An isoleucine, set in a helix among glycines and charged side chains, offers a water-repelling foothold on the target, a UBN2_3 domain-containing protein from asterids (the sequence may be a single domain of it). The binder is a nanobody of 112 residues. Every structure and every effect on binding described here comes from computation, not experiment.

Target sequence: MASRAPCTFNIGNQTSTIETLTGTNFKRWKEDIGIQLGLMDLDIVLRKDEFPKPTEQSSIDEKAKYEKWKRVNCLCLMIIKRSISHNLIGALPEIEKAKKFFDDIAEKYQVI

Starting nanobody: EVQLVESGGGLVQAGGSLRLSCVASGITIKDLFMAWYRQPPGNERDWVATILEERTVYADSVKGRFTVSRDNAKNTLYLQMNSLEPEDTATYYCWDKDNDIWGQGTLVTVSS

Co-folded model of the target and the binder:
């Protein structure tokens, strides 16, 4: 079992219940997760690319934006993973970027 | 130019109903994350309801009384407000989260 850096944030779900992703409910799951992340203001990492990694020349503001992006990405990813059934999560690769993880799920489970 | 314009507010007696409209121009609102907020006199904006694709979520204070809908042909978001109470008195705002655009608001006054 590969170890990954844990996200140790406390996740609330007081506004809605996210149906667990199975092989048959992708549309409902996508809607539920989208609303939950949007209400928590965590959805930006699914819509926009990661901020460039800072350098020694980066401003304080640029470094702060990058760190905020990393925190939001970690929370978003943890919420998405928590909503996926045990059977399915084991078949998914470990991905650190929430946007790619979400897009890969969409490619795998979207029914046409 | 992207605009959201609310209308349909007014004075109504407690127990009455109103239907608010939010007409969008410059964007197509189909499937967007949109919300209604309200600002009671002298208070901060409070979340009322959200729609994403076909899914809606409501604040507990309005659940069962208010209904959000979207008419894609008219590019319009609606808020149907039933069983209005004096505590529902507020300026109601339409919000497009994807573009971070707010409307100007429409005032609803509920008299006892």

Residues are numbered sequentially along each chain, not by an antibody scheme. All substitutions are in the binder, and each trial is compared with the current lead. At first this is the starting nanobody, which the model cannot place reliably on the target.

What happens with E53->G in CDR2 and D98->S in CDR3? The pair is predicted to strengthen binding and becomes the current lead. A pose emerges in which G53 grazes the target's E31 and S98 forms a backbone hydrogen bond with the target's R47. Shedding acidic side chains may ease the approach to an acid-rich surface, though neither substitution can be credited separately.

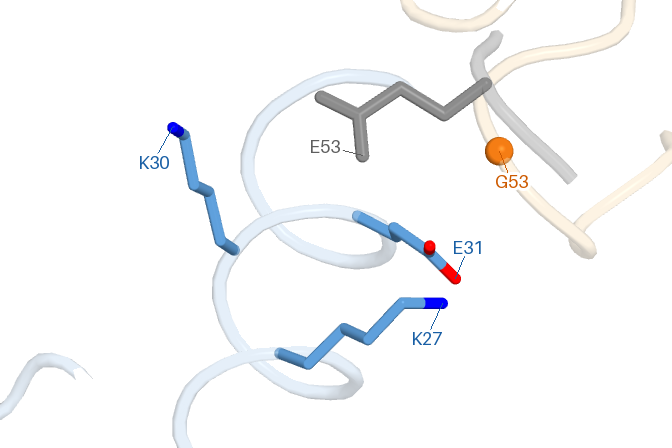
E53->G near the target's K27, K30 and E31, with the old side chain gray, the new one orange and target residues blue. These views use one predicted model apiece and draw its polar contacts as dashes; the discussion ignores those that don't recur across predictions.

What does V57->R do in CDR2? It is predicted to bind far better and is carried forward. Valine only rests against the target's I35. Arginine keeps that contact, lies along the target's T17 and hydrogen-bonds to T17 and Q36. Its long stem and polar tip seem to suit a hydrophobic spot with a polar rim. Elsewhere, the binder's T50 settles against I35, while S98 loses its bond to R47.

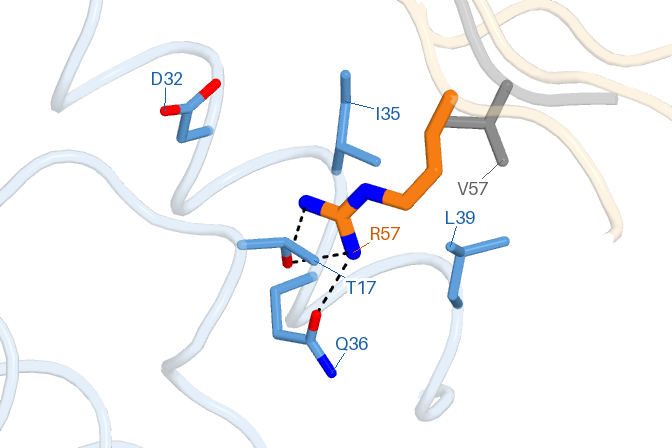
V57->R with the target's T17, D32, I35, Q36 and L39.

How do F33->L in CDR1 and R55->K in CDR2 fare together? They score far below the current lead, and no reliable pose remains. In the lead, F33 covers the target's I35, G38 and L39. R55 lies against the target's R28 and E31 and forms salt bridges with E19 and D32, despite the like charge of R28. This trial cannot tell which substitution is responsible.

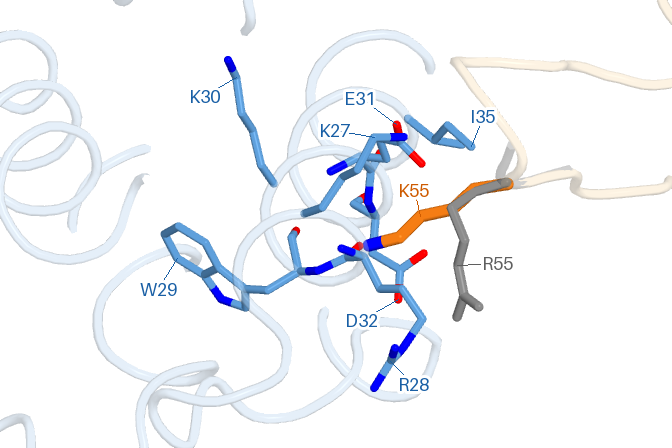
R55->K laid onto the lead's pose, with the target's K27 through D32 and I35.

What about R55->S alone? It is predicted to weaken binding. Serine touches the target's E31 and hydrogen-bonds to it, and the binder's E54 gains a salt bridge with the target's K27. The bridges to E19 and D32 are gone, however, and the new bonds apparently do not make up for them.

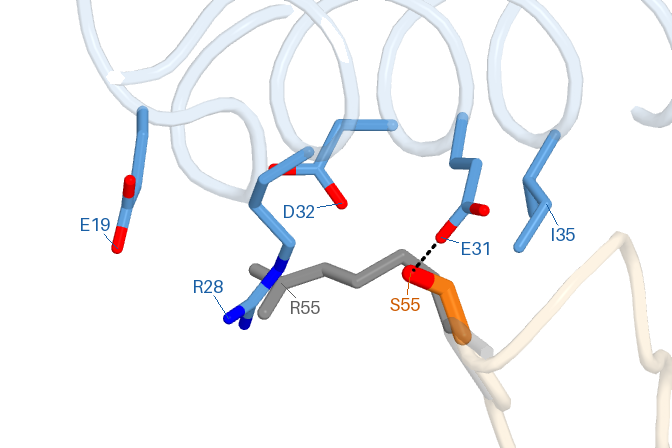
R55->S with the target's E19, R28, E31, D32 and I35.

What follows from L52->E with R55->K, both in CDR2? This variant is much less likely to bind, by the model, which finds no dependable placement. The lead's L52 nestles against the target's E31, G34 and I35. Glutamate there would put a negative charge beside E31, a plausible cost, but the change at position 55 clouds the comparison.

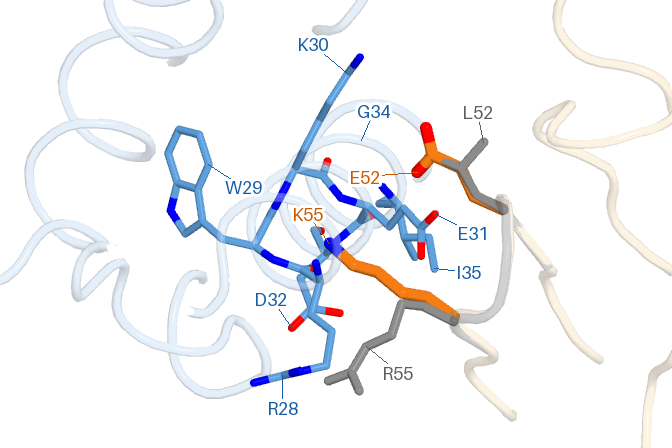
L52->E and R55->K laid onto the lead's pose, with the target's R28 through D32, G34 and I35.

And L52->M with R55->N? The combination is predicted to be strongly deleterious, leaving the pose uncertain. Methionine remains hydrophobic but is more flexible than leucine. Asparagine is short and neutral, so it cannot reproduce arginine's salt bridges with the target's E19 and D32. Either difference may contribute.

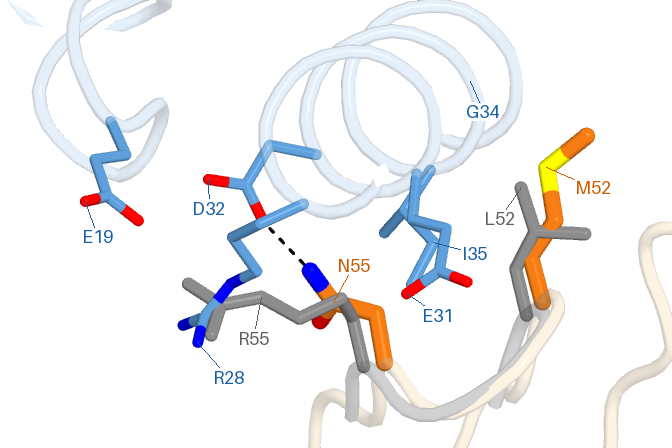
L52->M and R55->N with the target's E19, R28, E31, D32, G34 and I35.

How does the binder respond to F33->K and L52->F? It is predicted to bind far worse, with no settled position on the target. Lysine brings a charge toward the target's nonpolar I35, G38 and L39, while phenylalanine adds bulk over G34. Both alter the binder's cover of I35, and their effects cannot be separated.

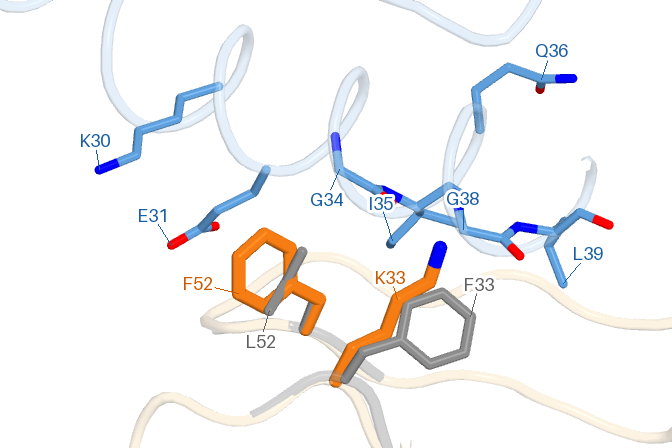
F33->K and L52->F laid onto the lead's pose, with the target's K30, E31, G34, I35, Q36, G38 and L39.

What is the effect of T56->V in CDR2? It is predicted to be neutral, and the lead keeps its threonine. Both side chains merely brush the target's I35. Exchanging a hydroxyl for a methyl probably matters little at a position so lightly engaged.

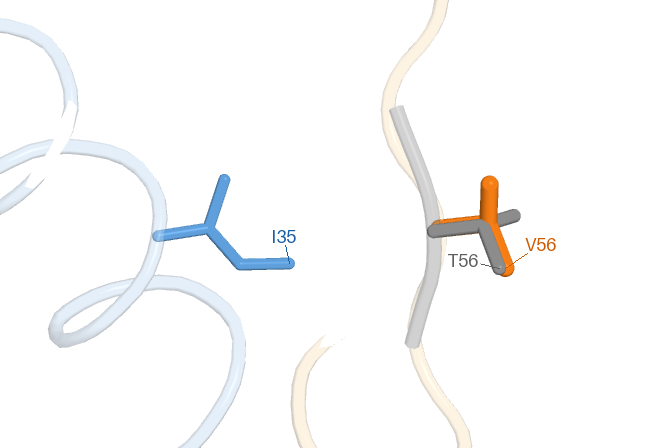
T56->V beside the target's I35.

Where do L52->V in CDR2 and K97->R in CDR3 leave the design? It scores far below the current lead and cannot be placed with confidence. The lead's K97 rests on the target's G38 and forms salt bridges with D41 and D43. Arginine keeps the charge but changes its shape, while valine shortens the reach of position 52 toward the target's helix. The loss could come from either.

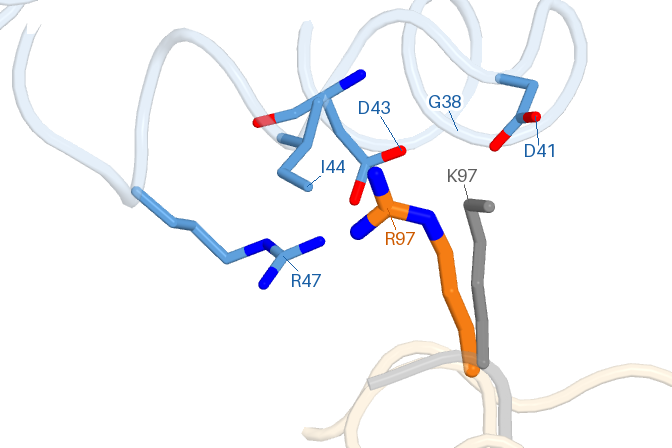
K97->R laid onto the lead's pose, with the target's G38, D41, D43, I44 and R47.

What does R55->K do by itself? It is predicted to weaken binding greatly, and the pose becomes unreliable. Positive charge alone is evidently insufficient: arginine's broad, flat tip may span the target's E19 and D32 in a way that lysine's amine cannot. The contacts do not explain why lysine fares worse than serine. This substitution could account for the earlier losses that included it, so those say little about F33->L or L52->E.

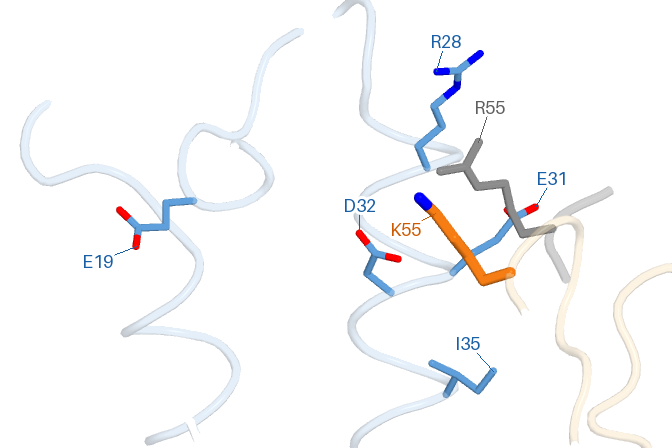
R55->K with the target's E19, R28, E31, D32 and I35.

What comes of F33->H in CDR1 with G53->D in CDR2? By the model, the variant is far less likely to bind, and it has no clear pose. Histidine offers a more polar ring to the target's I35 and L39, and aspartate returns an acid to a position near the target's E31. Both are plausible liabilities, and neither is isolated.

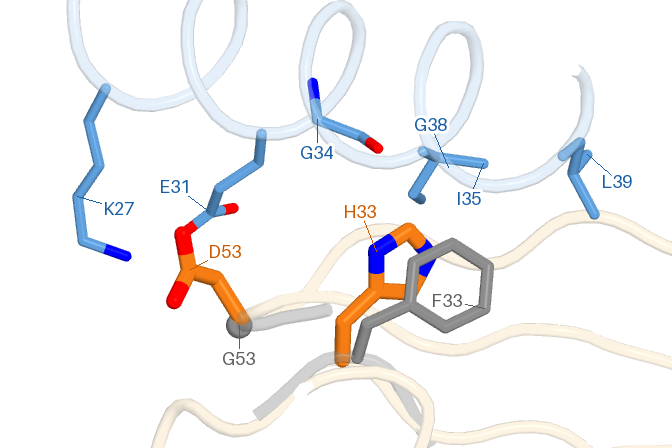
F33->H and G53->D laid onto the lead's pose, with the target's K27, E31, G34, I35, G38 and L39.

How do E54->K and R57->S play out in CDR2? Together they are predicted to be highly deleterious, and the model no longer settles on a complex. The lead's E54 has a backbone hydrogen bond with the target's E31, which need not depend on its side chain. Serine at 57 is probably too short to link the target's T17, I35 and Q36, making it the likelier cause, though the charge reversal at 54 may contribute.

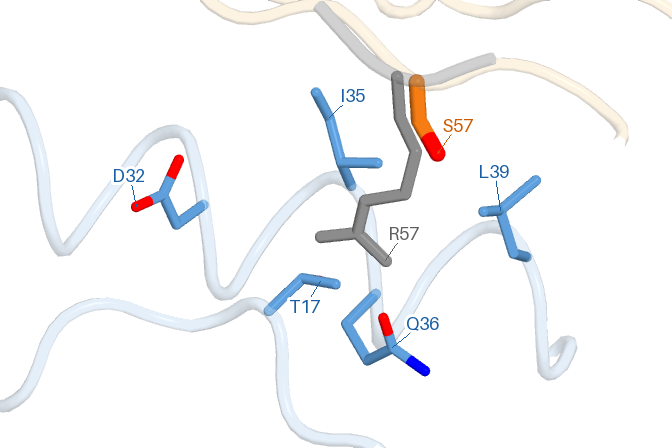
R57->S with the target's T17, D32, I35, Q36 and L39.

What about K30->S in CDR1 alongside R57->V in CDR2? The result scores far below the current lead. The binder's position 30 has no lasting contact with either side chain. Valine at 57 still meets the target's I35 but gives up the hydrogen bonds to T17 and Q36. This mirrors the gain from V57->R alone and points to the missing arginine.

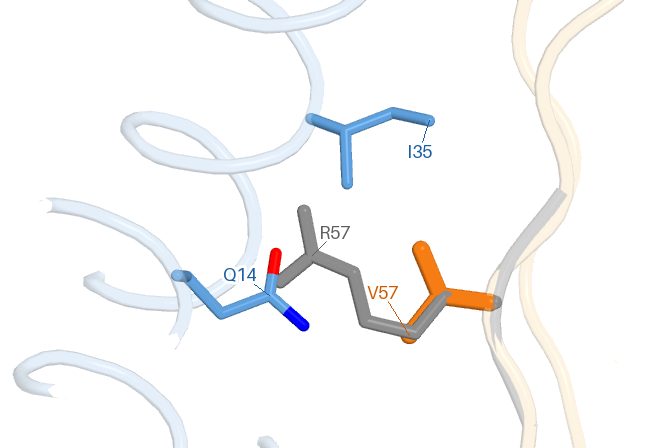
R57->V with the target's Q14 and I35, the lead laid onto the variant's pose.

What happens when L52->P accompanies R55->S? The variant is predicted to bind far worse, and no trustworthy pose is found. R55->S alone costs less and keeps a pose, so proline appears to add harm of its own. It removes leucine's reach toward the target's E31, G34 and I35, and its rigid ring may distort CDR2.

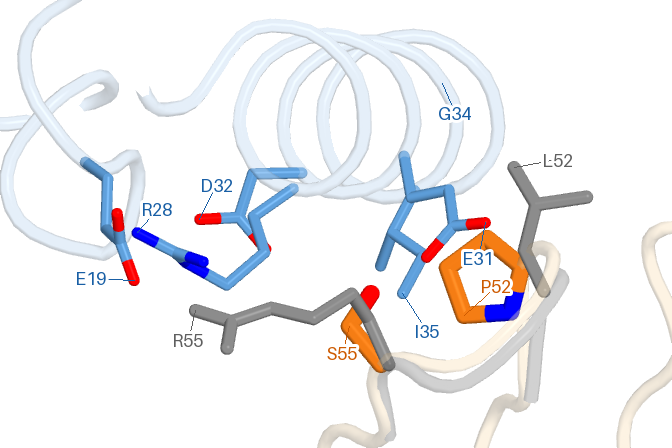
L52->P and R55->S laid onto the lead's pose, with the target's E19, R28, E31, D32, G34 and I35.

And when L52->F accompanies R55->K? This pair is predicted to weaken binding sharply, although a pose survives. F52 touches the same target residues as leucine. K55 lies against the target's E31 and I35 and bridges to D32, but not to E19. The binder's T50 gains contact with the target's L39, while its E54 comes near the like-charged E31. The missing E19 bridge supports the idea that position 55 needs arginine's span.

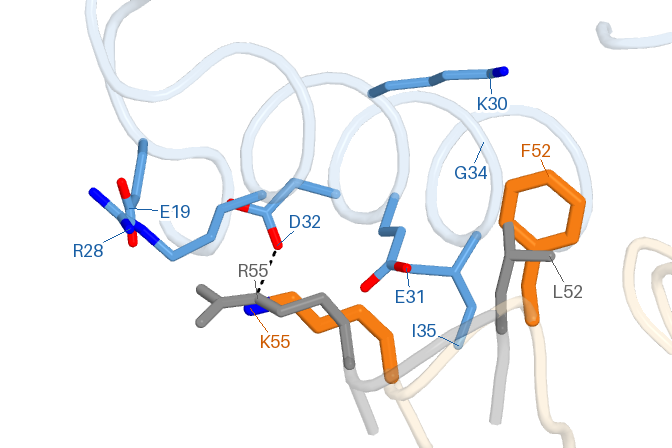
L52->F and R55->K with the target's E19, R28, K30, E31, D32, G34 and I35.

How does T50->V with L52->R compare, both in CDR2? It scores far below the current lead. V50 retains threonine's contact with the target's I35 and adds L39. R52 still lies on the target's G34 and I35, but loses contact with E31 and forms no salt bridge. An unpaired charge on this nonpolar patch may be the cost, though the two substitutions are not tested apart.

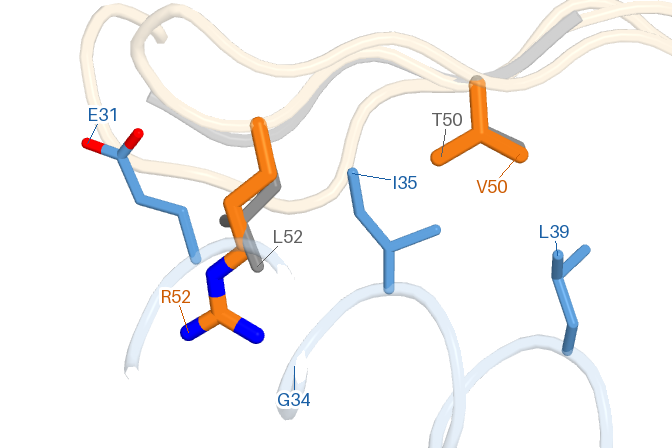
T50->V and L52->R with the target's E31, G34, I35 and L39.

What does F33->S do on its own in CDR1? The design becomes much less likely to bind, by the model, and loses its defined pose. A small, polar serine cannot fill the space beside the target's I35, G38 and L39. This suggests that position 33 needs some hydrophobic bulk, whether to meet the target or to support neighboring binder residues.

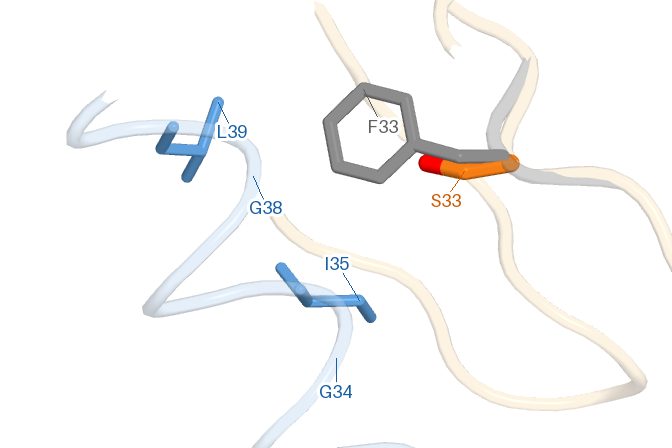
F33->S laid onto the lead's pose, with the target's G34, I35, G38 and L39.

What is the result of L52->I with E54->S in CDR2? The pair is predicted to bind worse. Isoleucine meets the target's E31, G34 and I35 just as leucine does. S54 keeps the backbone hydrogen bond to E31 and adds another, and the binder's K97 draws against the target's D43. These contacts do not explain the decline.

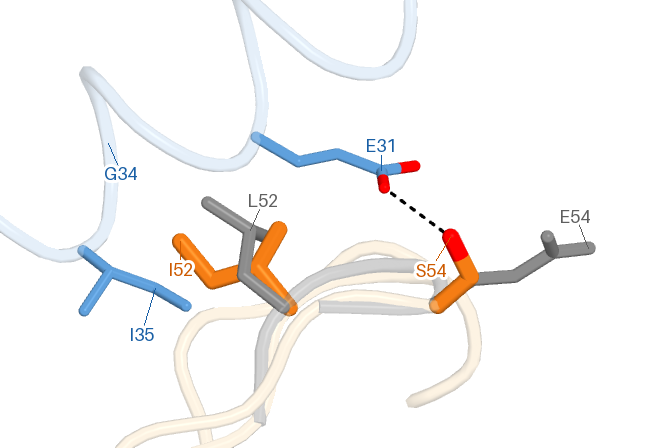
L52->I and E54->S with the target's E31, G34 and I35, the lead laid onto the variant's pose.

How do F33->L in CDR1 and S98->Y in CDR3 fare? They are predicted to be beneficial, and the variant becomes the current lead. L33 only skims the target's G34, I35 and G38, where phenylalanine makes firmer contact. Y98 lies against the target's R47, where serine has no lasting partner, and aromatic rings often pair well with arginine. The binder's K97 now also presses against the target's D41, while coming near the like-charged R47. The gain belongs to the pair, but it shows that position 33 can do without a ring here.

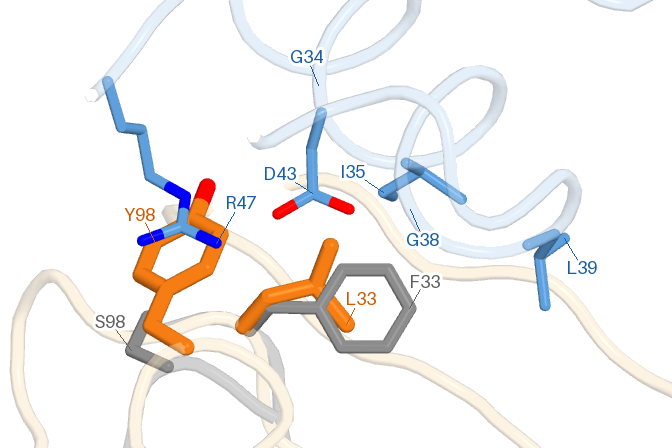
F33->L and S98->Y with the target's G34, I35, G38, L39, D43 and R47.

This variant is the best design overall. It carries F33->L, E53->G, V57->R and D98->Y (by way of serine), and is predicted to bind far better than the starting nanobody. Confidence in its modelled interface is moderate.

Final nanobody: EVQLVESGGGLVQAGGSLRLSCVASGITIKDLLMAWYRQPPGNERDWVATILGERTRYADSVKGRFTVSRDNAKNTLYLQMNSLEPEDTATYYCWDKYNDIWGQGTLVTVSS

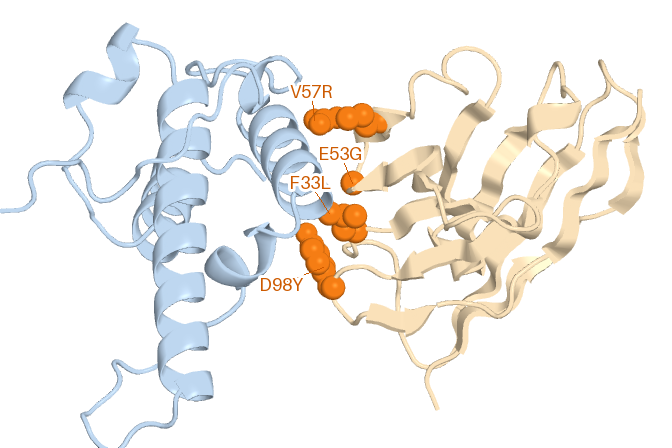
The whole final complex, with the target pale blue, the binder pale orange and side chains that differ from the start as orange spheres.

The predictions favor a binder that covers the target's helical patch of G34, I35, G38 and L39 and pairs with the polar residues around it. The binder's T50 and L52 cover I35, and its framework W47 meets L39. No variant that replaces L52 improves on the lead, although each carries a second substitution. Position 33 appears to need a sizeable hydrophobic side chain, either phenylalanine or, alongside Y98, leucine.

The clearest preferences are for arginine at binder positions 55 and 57. R55 bridges the target's E19 and D32, and R57 hydrogen-bonds to T17 and Q36 while lying across I35 and L39. At the other end of the site, the favored design sets K97 against the target's D41 and D43 and Y98 against R47, though neither is tested alone. Near the target's E31, it has glycine at 53 and a backbone hydrogen bond from E54.

The predictions argue against lysine or serine at 55, valine at 57, serine at 33 and proline at 52. More tentatively, they discourage an acid at 53 and charged side chains over the hydrophobic patch at 33 or 52. Keeping a charge or adding a contact does not by itself preserve predicted binding, and the reach and shape of each side chain seem to matter as well.